Side-chain substitutions in a minibinder against an Ead/Ea22-like protein

The target is an Ead/Ea22-like family protein from Symmachiella dynata.

Target sequence: MTSVKDTSAAHSPGPWNTWDYEDPDYPEVFIEDDNGYRVAYVDREVEDVNRANADARLIAAAPELLEIAEIHLAQCLKRIDYECEHLEDFWSEEGEQALTKLTTEAERIKELLAEINS

Starting binder sequence: ELSEEEEEELIEWLLEDLDEDEEVDDEITDEEAFRAVRLMIAIYRLFGAGARHSRRMRRLRRGQRRGLRRYRRYRRRYR

Predicted complex (target, then binder):
């Protein structure tokens, strides 16, 4: 497995930003990466323009949300290591339950990241 | 995700060092035994296929021995 991921990442690198041409000929809100390449757009000729704008902001937040998920996974893994060392000489139902909760959470995050990075 | 074969090999490793003569703790339920095994499988998945002999896995296996003994008894009953 490669330990390096550079400009060949599967998705456009963050940060992403919304862009509005403020032009009737271009009614959409666009999401662009830091290099200005278009990543997505949201149609605003819809019944609920406020929802469309909110969707665009959520989409633009994806790289930051992804980073937060990666950080949280790392923190879960560190906590799992701590709990494994704590359980070495002691059987504890509370400790086992805490570790189960952490691993379930970590597995969900890992599965999500694997989907995104595939 | 582990193949059925990989999971079976991990389970055999989890049970490998248990003393055949050790008494099963009746305070441990079958459900607790299953949770112990599932937990170790989950941790193995999180840290990768090479993690089986890691310090983490060995410590966890040792700390979960009561559940593993119960699981071994359950497993033998299904033969």

Nothing here rests on measurement; every structure and every effect on binding is a computed prediction.

The first candidate has lysine in place of Leu39, a residue in the binder's second helix that rests against target Leu99 and Thr103. It is predicted to bind less strongly than the starting design, which remains the template, the best design so far. The binder adopts a different pose, in which the lysine makes no lasting contact. A charged side chain probably cannot replace leucine on this largely nonpolar patch.

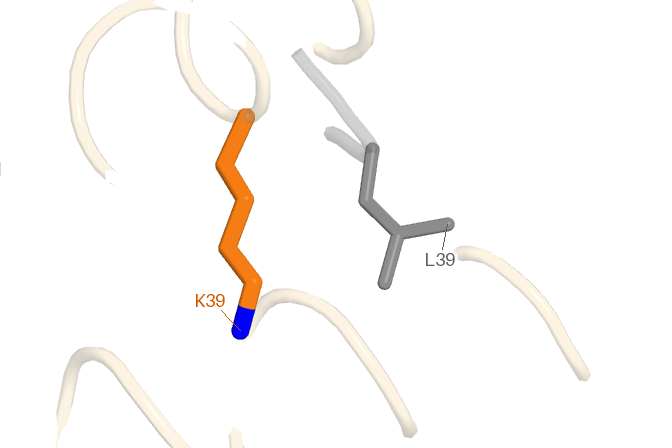
Lysine in place of Leu39, with the old binder laid onto the new pose, the old side chain gray, the new one orange, and no target residue (otherwise blue) near enough to draw. The close-ups each come from a single predicted structure, whose polar contacts are dashed; only those that persist from model to model count as bonds in the text.

Tryptophan in place of Leu39 sets a large aromatic ring where leucine meets target Leu99 and Thr103. Next to the template, this candidate is expected to bind worse. No reliable pose emerges, so its contacts are unknown, but the ring may be too bulky for the site.

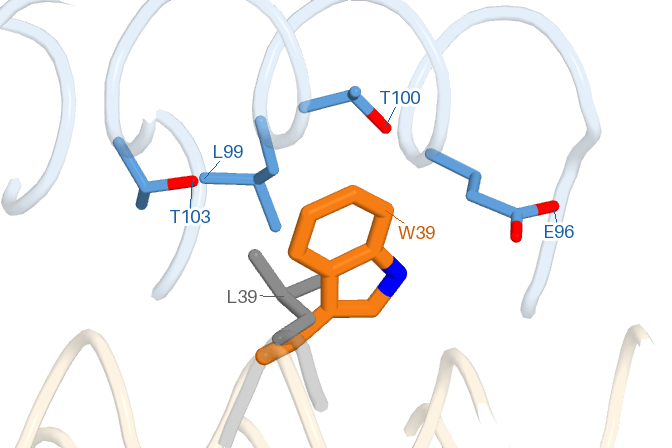
Tryptophan in place of Leu39, with target Glu96, Leu99, Thr100 and Thr103.

Further along the second helix, tyrosine takes the place of Leu46, which packs against target Leu77, Thr103, Ala106 and Glu107 and has a backbone hydrogen bond to Lys110. The prediction points to a large loss of affinity. The binder cannot be placed with confidence. Leucine is closely surrounded here, and a rigid ring probably does not fit.

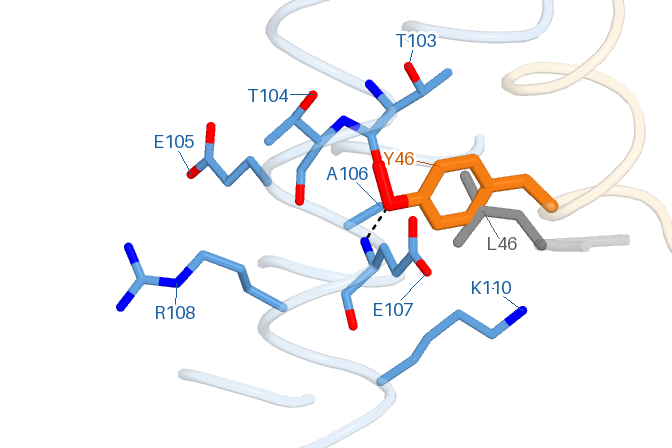
Tyrosine in place of Leu46, with target residues including Thr103, Ala106, Glu107 and Lys110.

The next candidate has lysine in place of Arg59, which lies in the binder's third helix and forms salt bridges with target Glu85 and Glu88. It is predicted to bind about as strongly as the template, which is retained. The lysine lies against Glu85 and hydrogen-bonds to its backbone, but the salt bridges are gone, suggesting that they contribute little.

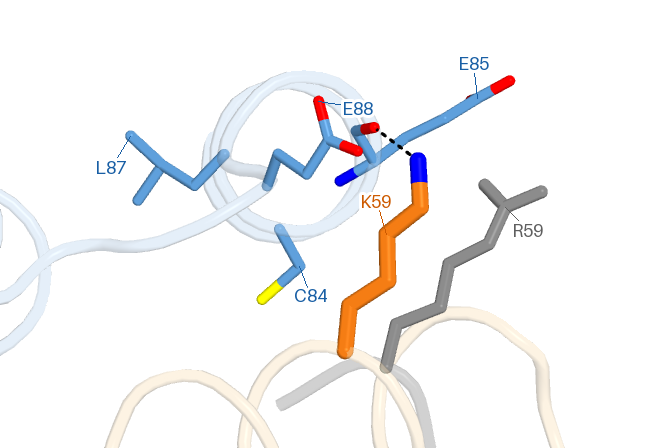
Lysine in place of Arg59, with target Cys84, Glu85, Leu87 and Glu88.

Tyrosine in place of Ala42 enlarges a second-helix residue that only grazes target Thr103 and Glu107. Compared with the template, modelled binding is far worse, and no dependable pose is found. A light contact need not mean spare room: alanine may simply be small enough to let the helix approach the target.

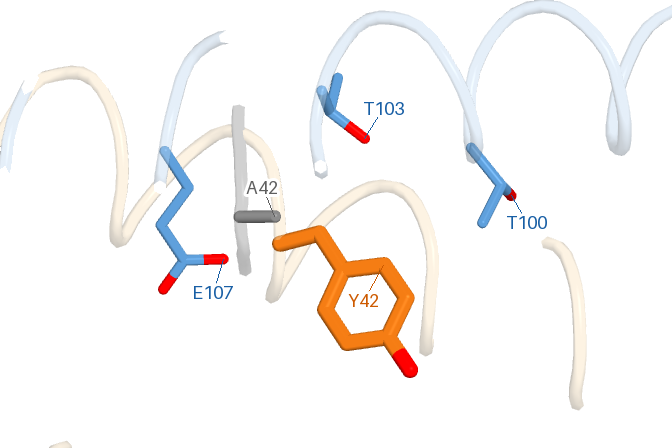
Tyrosine in place of Ala42, with target Thr100, Thr103 and Glu107.

In the third helix, tyrosine takes the place of Gln64, which lies against Trp91 in a target loop. The prediction indicates a gain in affinity, and this candidate becomes the template. Tyr64 touches both Trp91 and Glu96 of the target. Elsewhere, binder Arg52 gains a salt bridge to target Asp81, while binder Ile43 loses contact with target Thr103. The aromatic ring probably offers the tryptophan a broader packing surface than glutamine does.

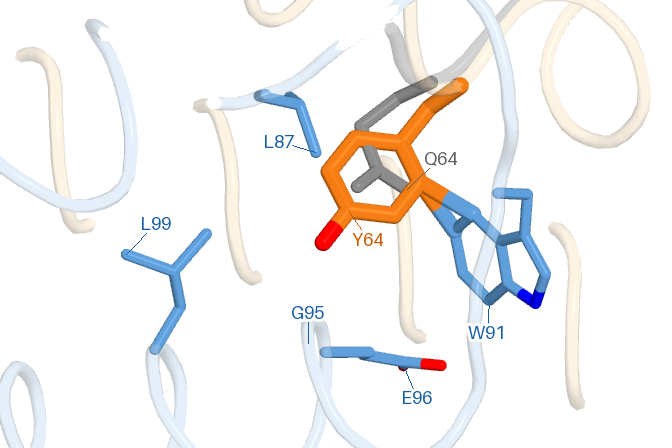
Tyrosine in place of Gln64, with target Leu87, Trp91, Gly95, Glu96 and Leu99.

The next candidate has phenylalanine in place of Leu46, the residue nestled among target Leu77, Thr103, Ala106 and Glu107. It is predicted to bind much less strongly than the template. The ring keeps these neighbors and reaches target Lys110, but binder Ile43, Arg45 and Arg52 lose contacts with target Ile80, Lys110 and Asp81, respectively. Since tyrosine also fares badly here, the likely trouble is the ring itself, which may push the surrounding interface out of position.

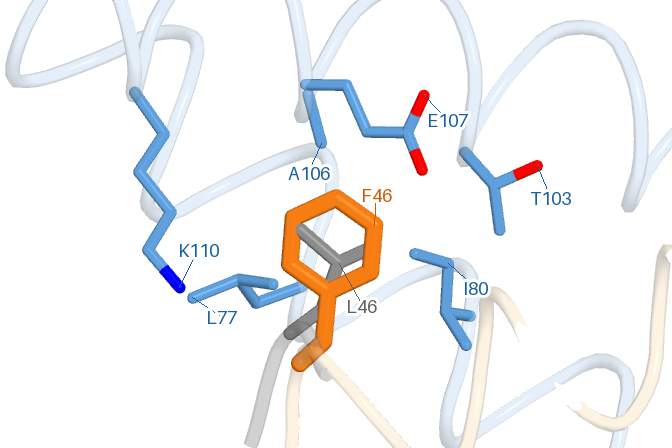
Phenylalanine in place of Leu46, with target Leu77, Ile80, Thr103, Ala106, Glu107 and Lys110.

Glutamine in place of Arg59 removes a charge from a residue that now holds target Glu85 through packing, a salt bridge and a hydrogen bond to its backbone. The candidate and the template are expected to bind about equally well, so the template stands. Glutamine settles against target Cys84 instead. As with lysine, the result suggests that this position does not depend on a salt bridge.

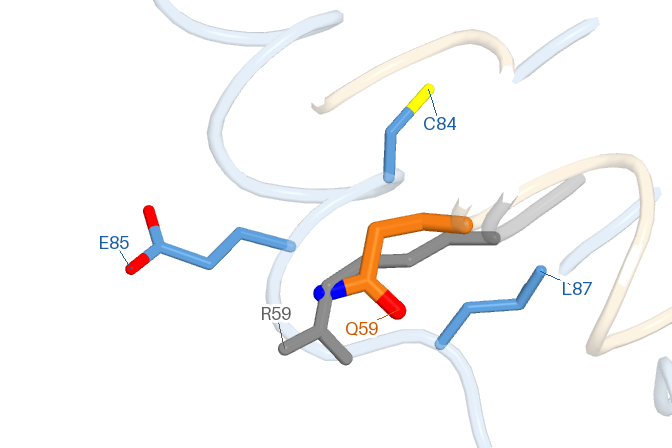
Glutamine in place of Arg59, with target Cys84, Glu85 and Leu87.

Isoleucine takes the place of Ala36, a second-helix residue that just brushes target Glu96. The computed result is a gain in affinity, and the substitution joins Tyr64 in the template. Ile36 reaches target Trp91, and binder Ile28 and Glu32 also come to rest on that ring, although the salt bridge from binder Arg52 is lost. The branched hydrocarbon probably fills space that alanine leaves empty beside the tryptophan.

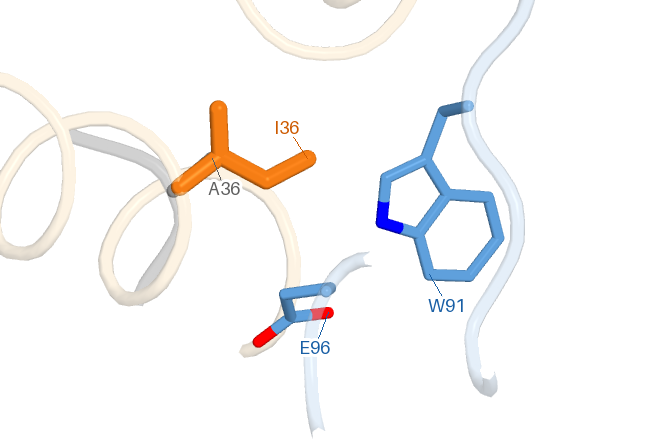
Isoleucine in place of Ala36, with target Trp91 and Glu96.

Tyrosine in place of Phe47 adds a hydroxyl to a second-helix ring that contacts target Leu77, Ile80 and Asp81. This candidate is predicted to bind about as strongly as the template and is not adopted. Tyr47 stays against Leu77 and Ile80 and hydrogen-bonds to the Leu77 backbone, but leaves Asp81. The new bond may only repay the cost of taking the hydroxyl out of water.

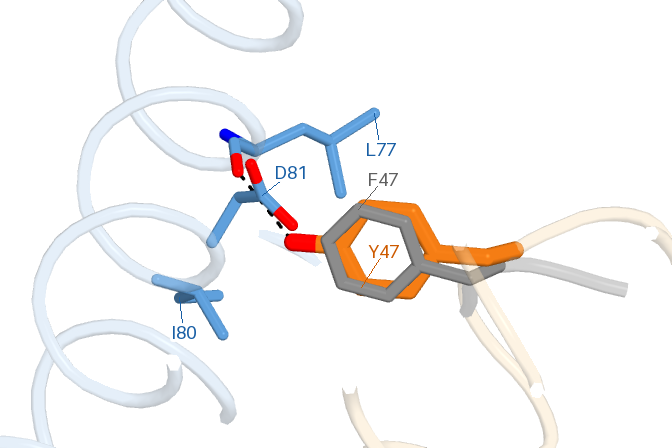
Tyrosine in place of Phe47, with target Leu77, Ile80 and Asp81.

The next candidate has proline in place of Gly67, a third-helix residue with no persistent target contact. Relative to the template, it is predicted to bind better, and it becomes the new template. Pro67 lies against target Trp91, and binder Ile36 now also touches target Glu96. Proline often disrupts helices, but its ring stacks well on aromatic side chains. That packing, perhaps with a stiffer backbone, plausibly accounts for the gain.

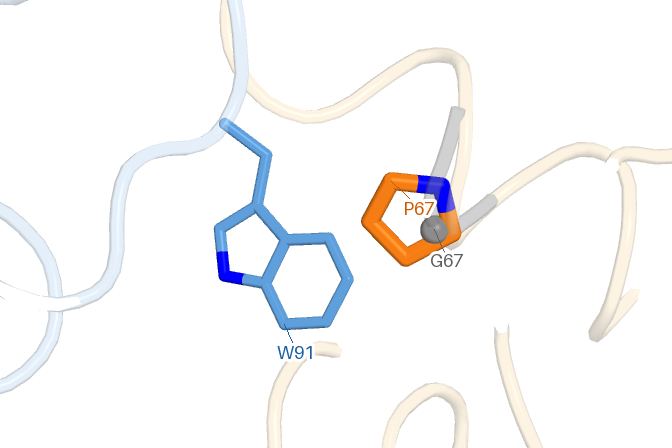
Proline in place of Gly67, with target Trp91.

Valine in place of Ile36 shortens the side chain lying against target Trp91 and Glu96. The prediction shows no real difference in affinity, and isoleucine stays. Valine keeps both contacts, while target Glu93 gains a salt bridge with binder Arg35 but comes close to the like charge of binder Glu32. A compact branched side chain appears sufficient here.

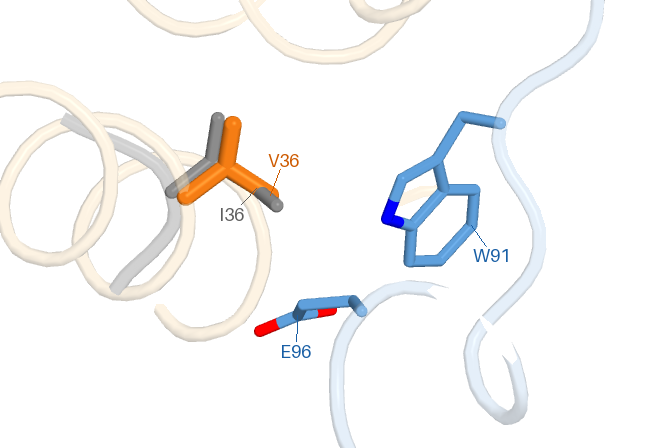
Valine in place of Ile36, with target Trp91 and Glu96.

Glutamine takes the place of Ile43, which packs from the second helix against target Leu99. The candidate is predicted to bind less strongly than the template. Gln43 hydrogen-bonds to target Thr103 but gives up Leu99, and binder Leu39, Arg45 and Arg62 lose contacts of their own. The polar bond is probably a poor exchange for nonpolar packing in this part of the interface.

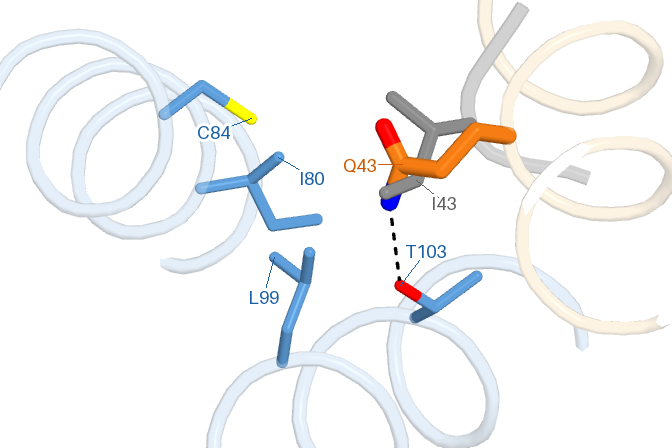
Glutamine in place of Ile43, with target Ile80, Cys84, Leu99 and Thr103.

Phenylalanine in place of Ile36 brings an aromatic ring to the contact with target Trp91 and Glu96. Next to the template, its expected binding is far worse. The ring touches the same residues, but binder Glu32 leaves Trp91, Arg62 leaves target Asp89, and Gly63 loses its backbone hydrogen bond with Trp91. The space that accepts valine or isoleucine seems too small for phenylalanine, which may wedge the target loop away.

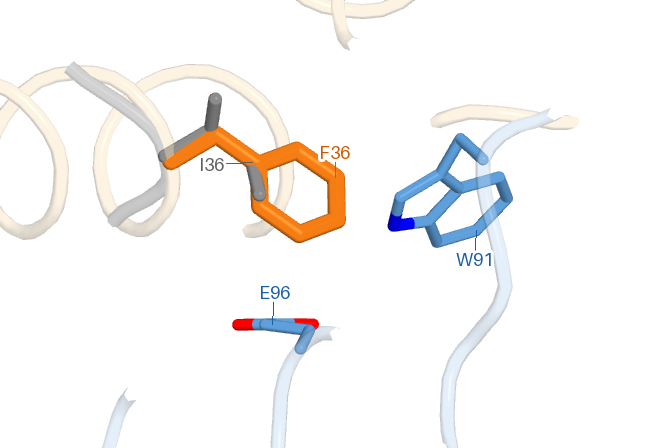
Phenylalanine in place of Ile36, with target Trp91 and Glu96.

The next candidate has lysine in place of Arg45, a second-helix residue linked to target Lys110 by a backbone hydrogen bond. Predicted affinity is essentially unchanged, and the template is kept. Lysine preserves the bond, as is reasonable for an interaction that does not require the arginine side chain.

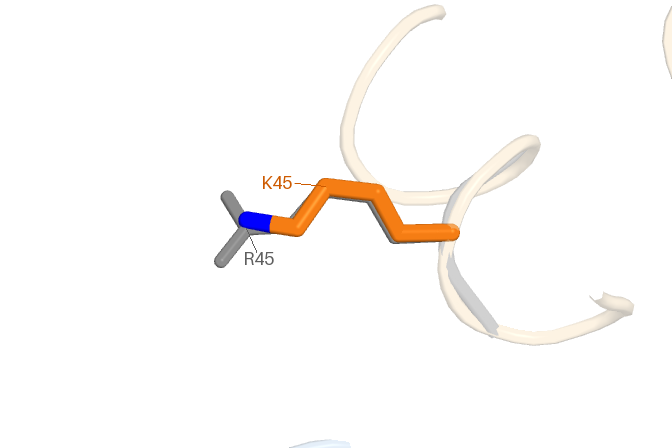
Lysine in place of Arg45, with no target residue near enough to draw.

In a binder loop, phenylalanine takes the place of Ile28, which touches target Trp91. This candidate is modelled as binding about as strongly as the template and is not carried forward. Phe28 also meets Trp91, but binder Glu32 and Pro67 lose contact with it. The larger side chain may merely trade their packing for its own.

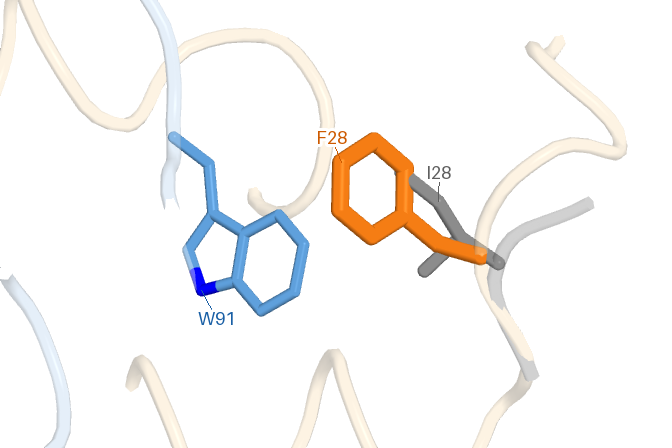
Phenylalanine in place of Ile28, with target Trp91.

Alanine in place of Gly63 adds a methyl group where the third helix forms a backbone-to-backbone hydrogen bond with target Trp91. Candidate and template are predicted to bind about equally well, so glycine remains. Alanine keeps the bond and touches target Leu87, while binder Tyr64 loses its contact with Leu87 and binder Leu46 its backbone hydrogen bond to target Lys110. These changes may roughly cancel.

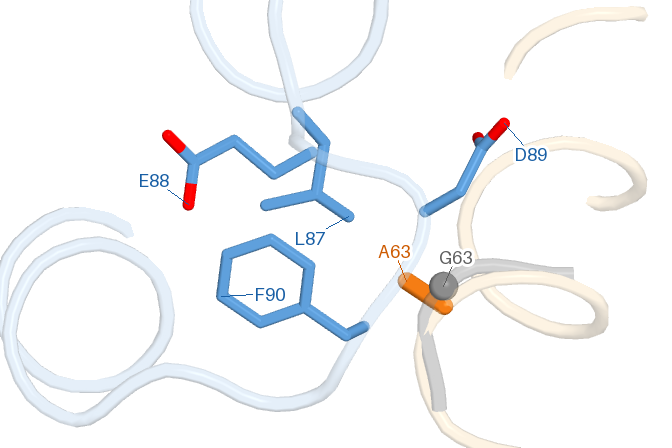
Alanine in place of Gly63, with target Leu87, Glu88, Asp89 and Phe90.

Tyrosine in place of Leu39 again alters the residue resting on target Leu99 and Thr103. The prediction is a large loss of affinity. Tyr39 keeps those contacts and adds target Thr100, but binder Arg62 loses touch with target Asp89, and the backbone bond between binder Gly63 and target Trp91 disappears. Together with the lysine and tryptophan results, this suggests a site that needs a nonpolar side chain of moderate size.

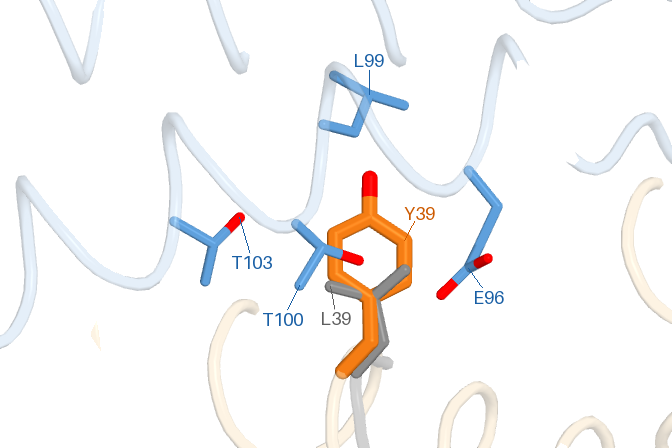
Tyrosine in place of Leu39, with target Glu96, Leu99, Thr100 and Thr103.

The best design carries isoleucine in place of Ala36, tyrosine in place of Gln64 and proline in place of Gly67. It is predicted to bind far better than the starting design, through a confidently modelled interface.

Final binder sequence: ELSEEEEEELIEWLLEDLDEDEEVDDEITDEEAFRIVRLMIAIYRLFGAGARHSRRMRRLRRGYRRPLRRYRRYRRRYR

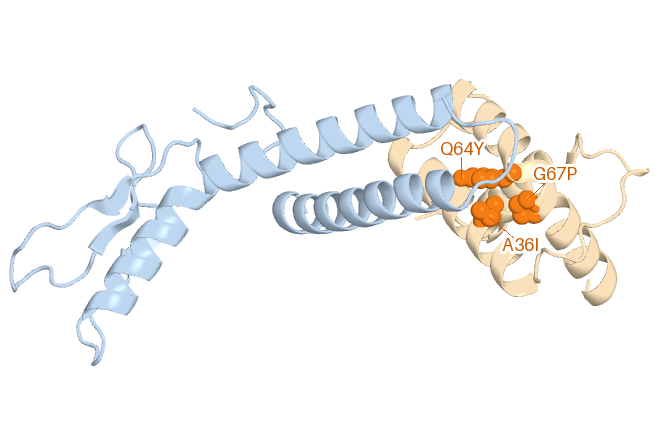
The final complex, with the target pale blue, the binder pale orange and the side chains that differ from the start as orange spheres.

The predictions favor a binder that packs closely around target Trp91, which every retained substitution touches. They favor a branched aliphatic side chain at binder position 36, tyrosine at 64 and proline at 67, with the backbone hydrogen bond from position 63 intact. Along the target's helices, they favor leucine at binder positions 39 and 46, a small residue at 42 and nonpolar isoleucine at 43, covering the surface around target Leu77, Leu99, Thr103 and Ala106. Either phenylalanine or tyrosine serves at 47.

Binder arginines meet the target's acidic Asp81, Glu85 and Asp89, but those tested, at 45 and 59, can be replaced with little predicted effect. The changes to avoid are aromatic rings at 36, 39, 42 and 46, and charged or polar side chains at 39 and 43. Against this target, the predictions favor added packing only where it leaves the neighboring contacts largely in place.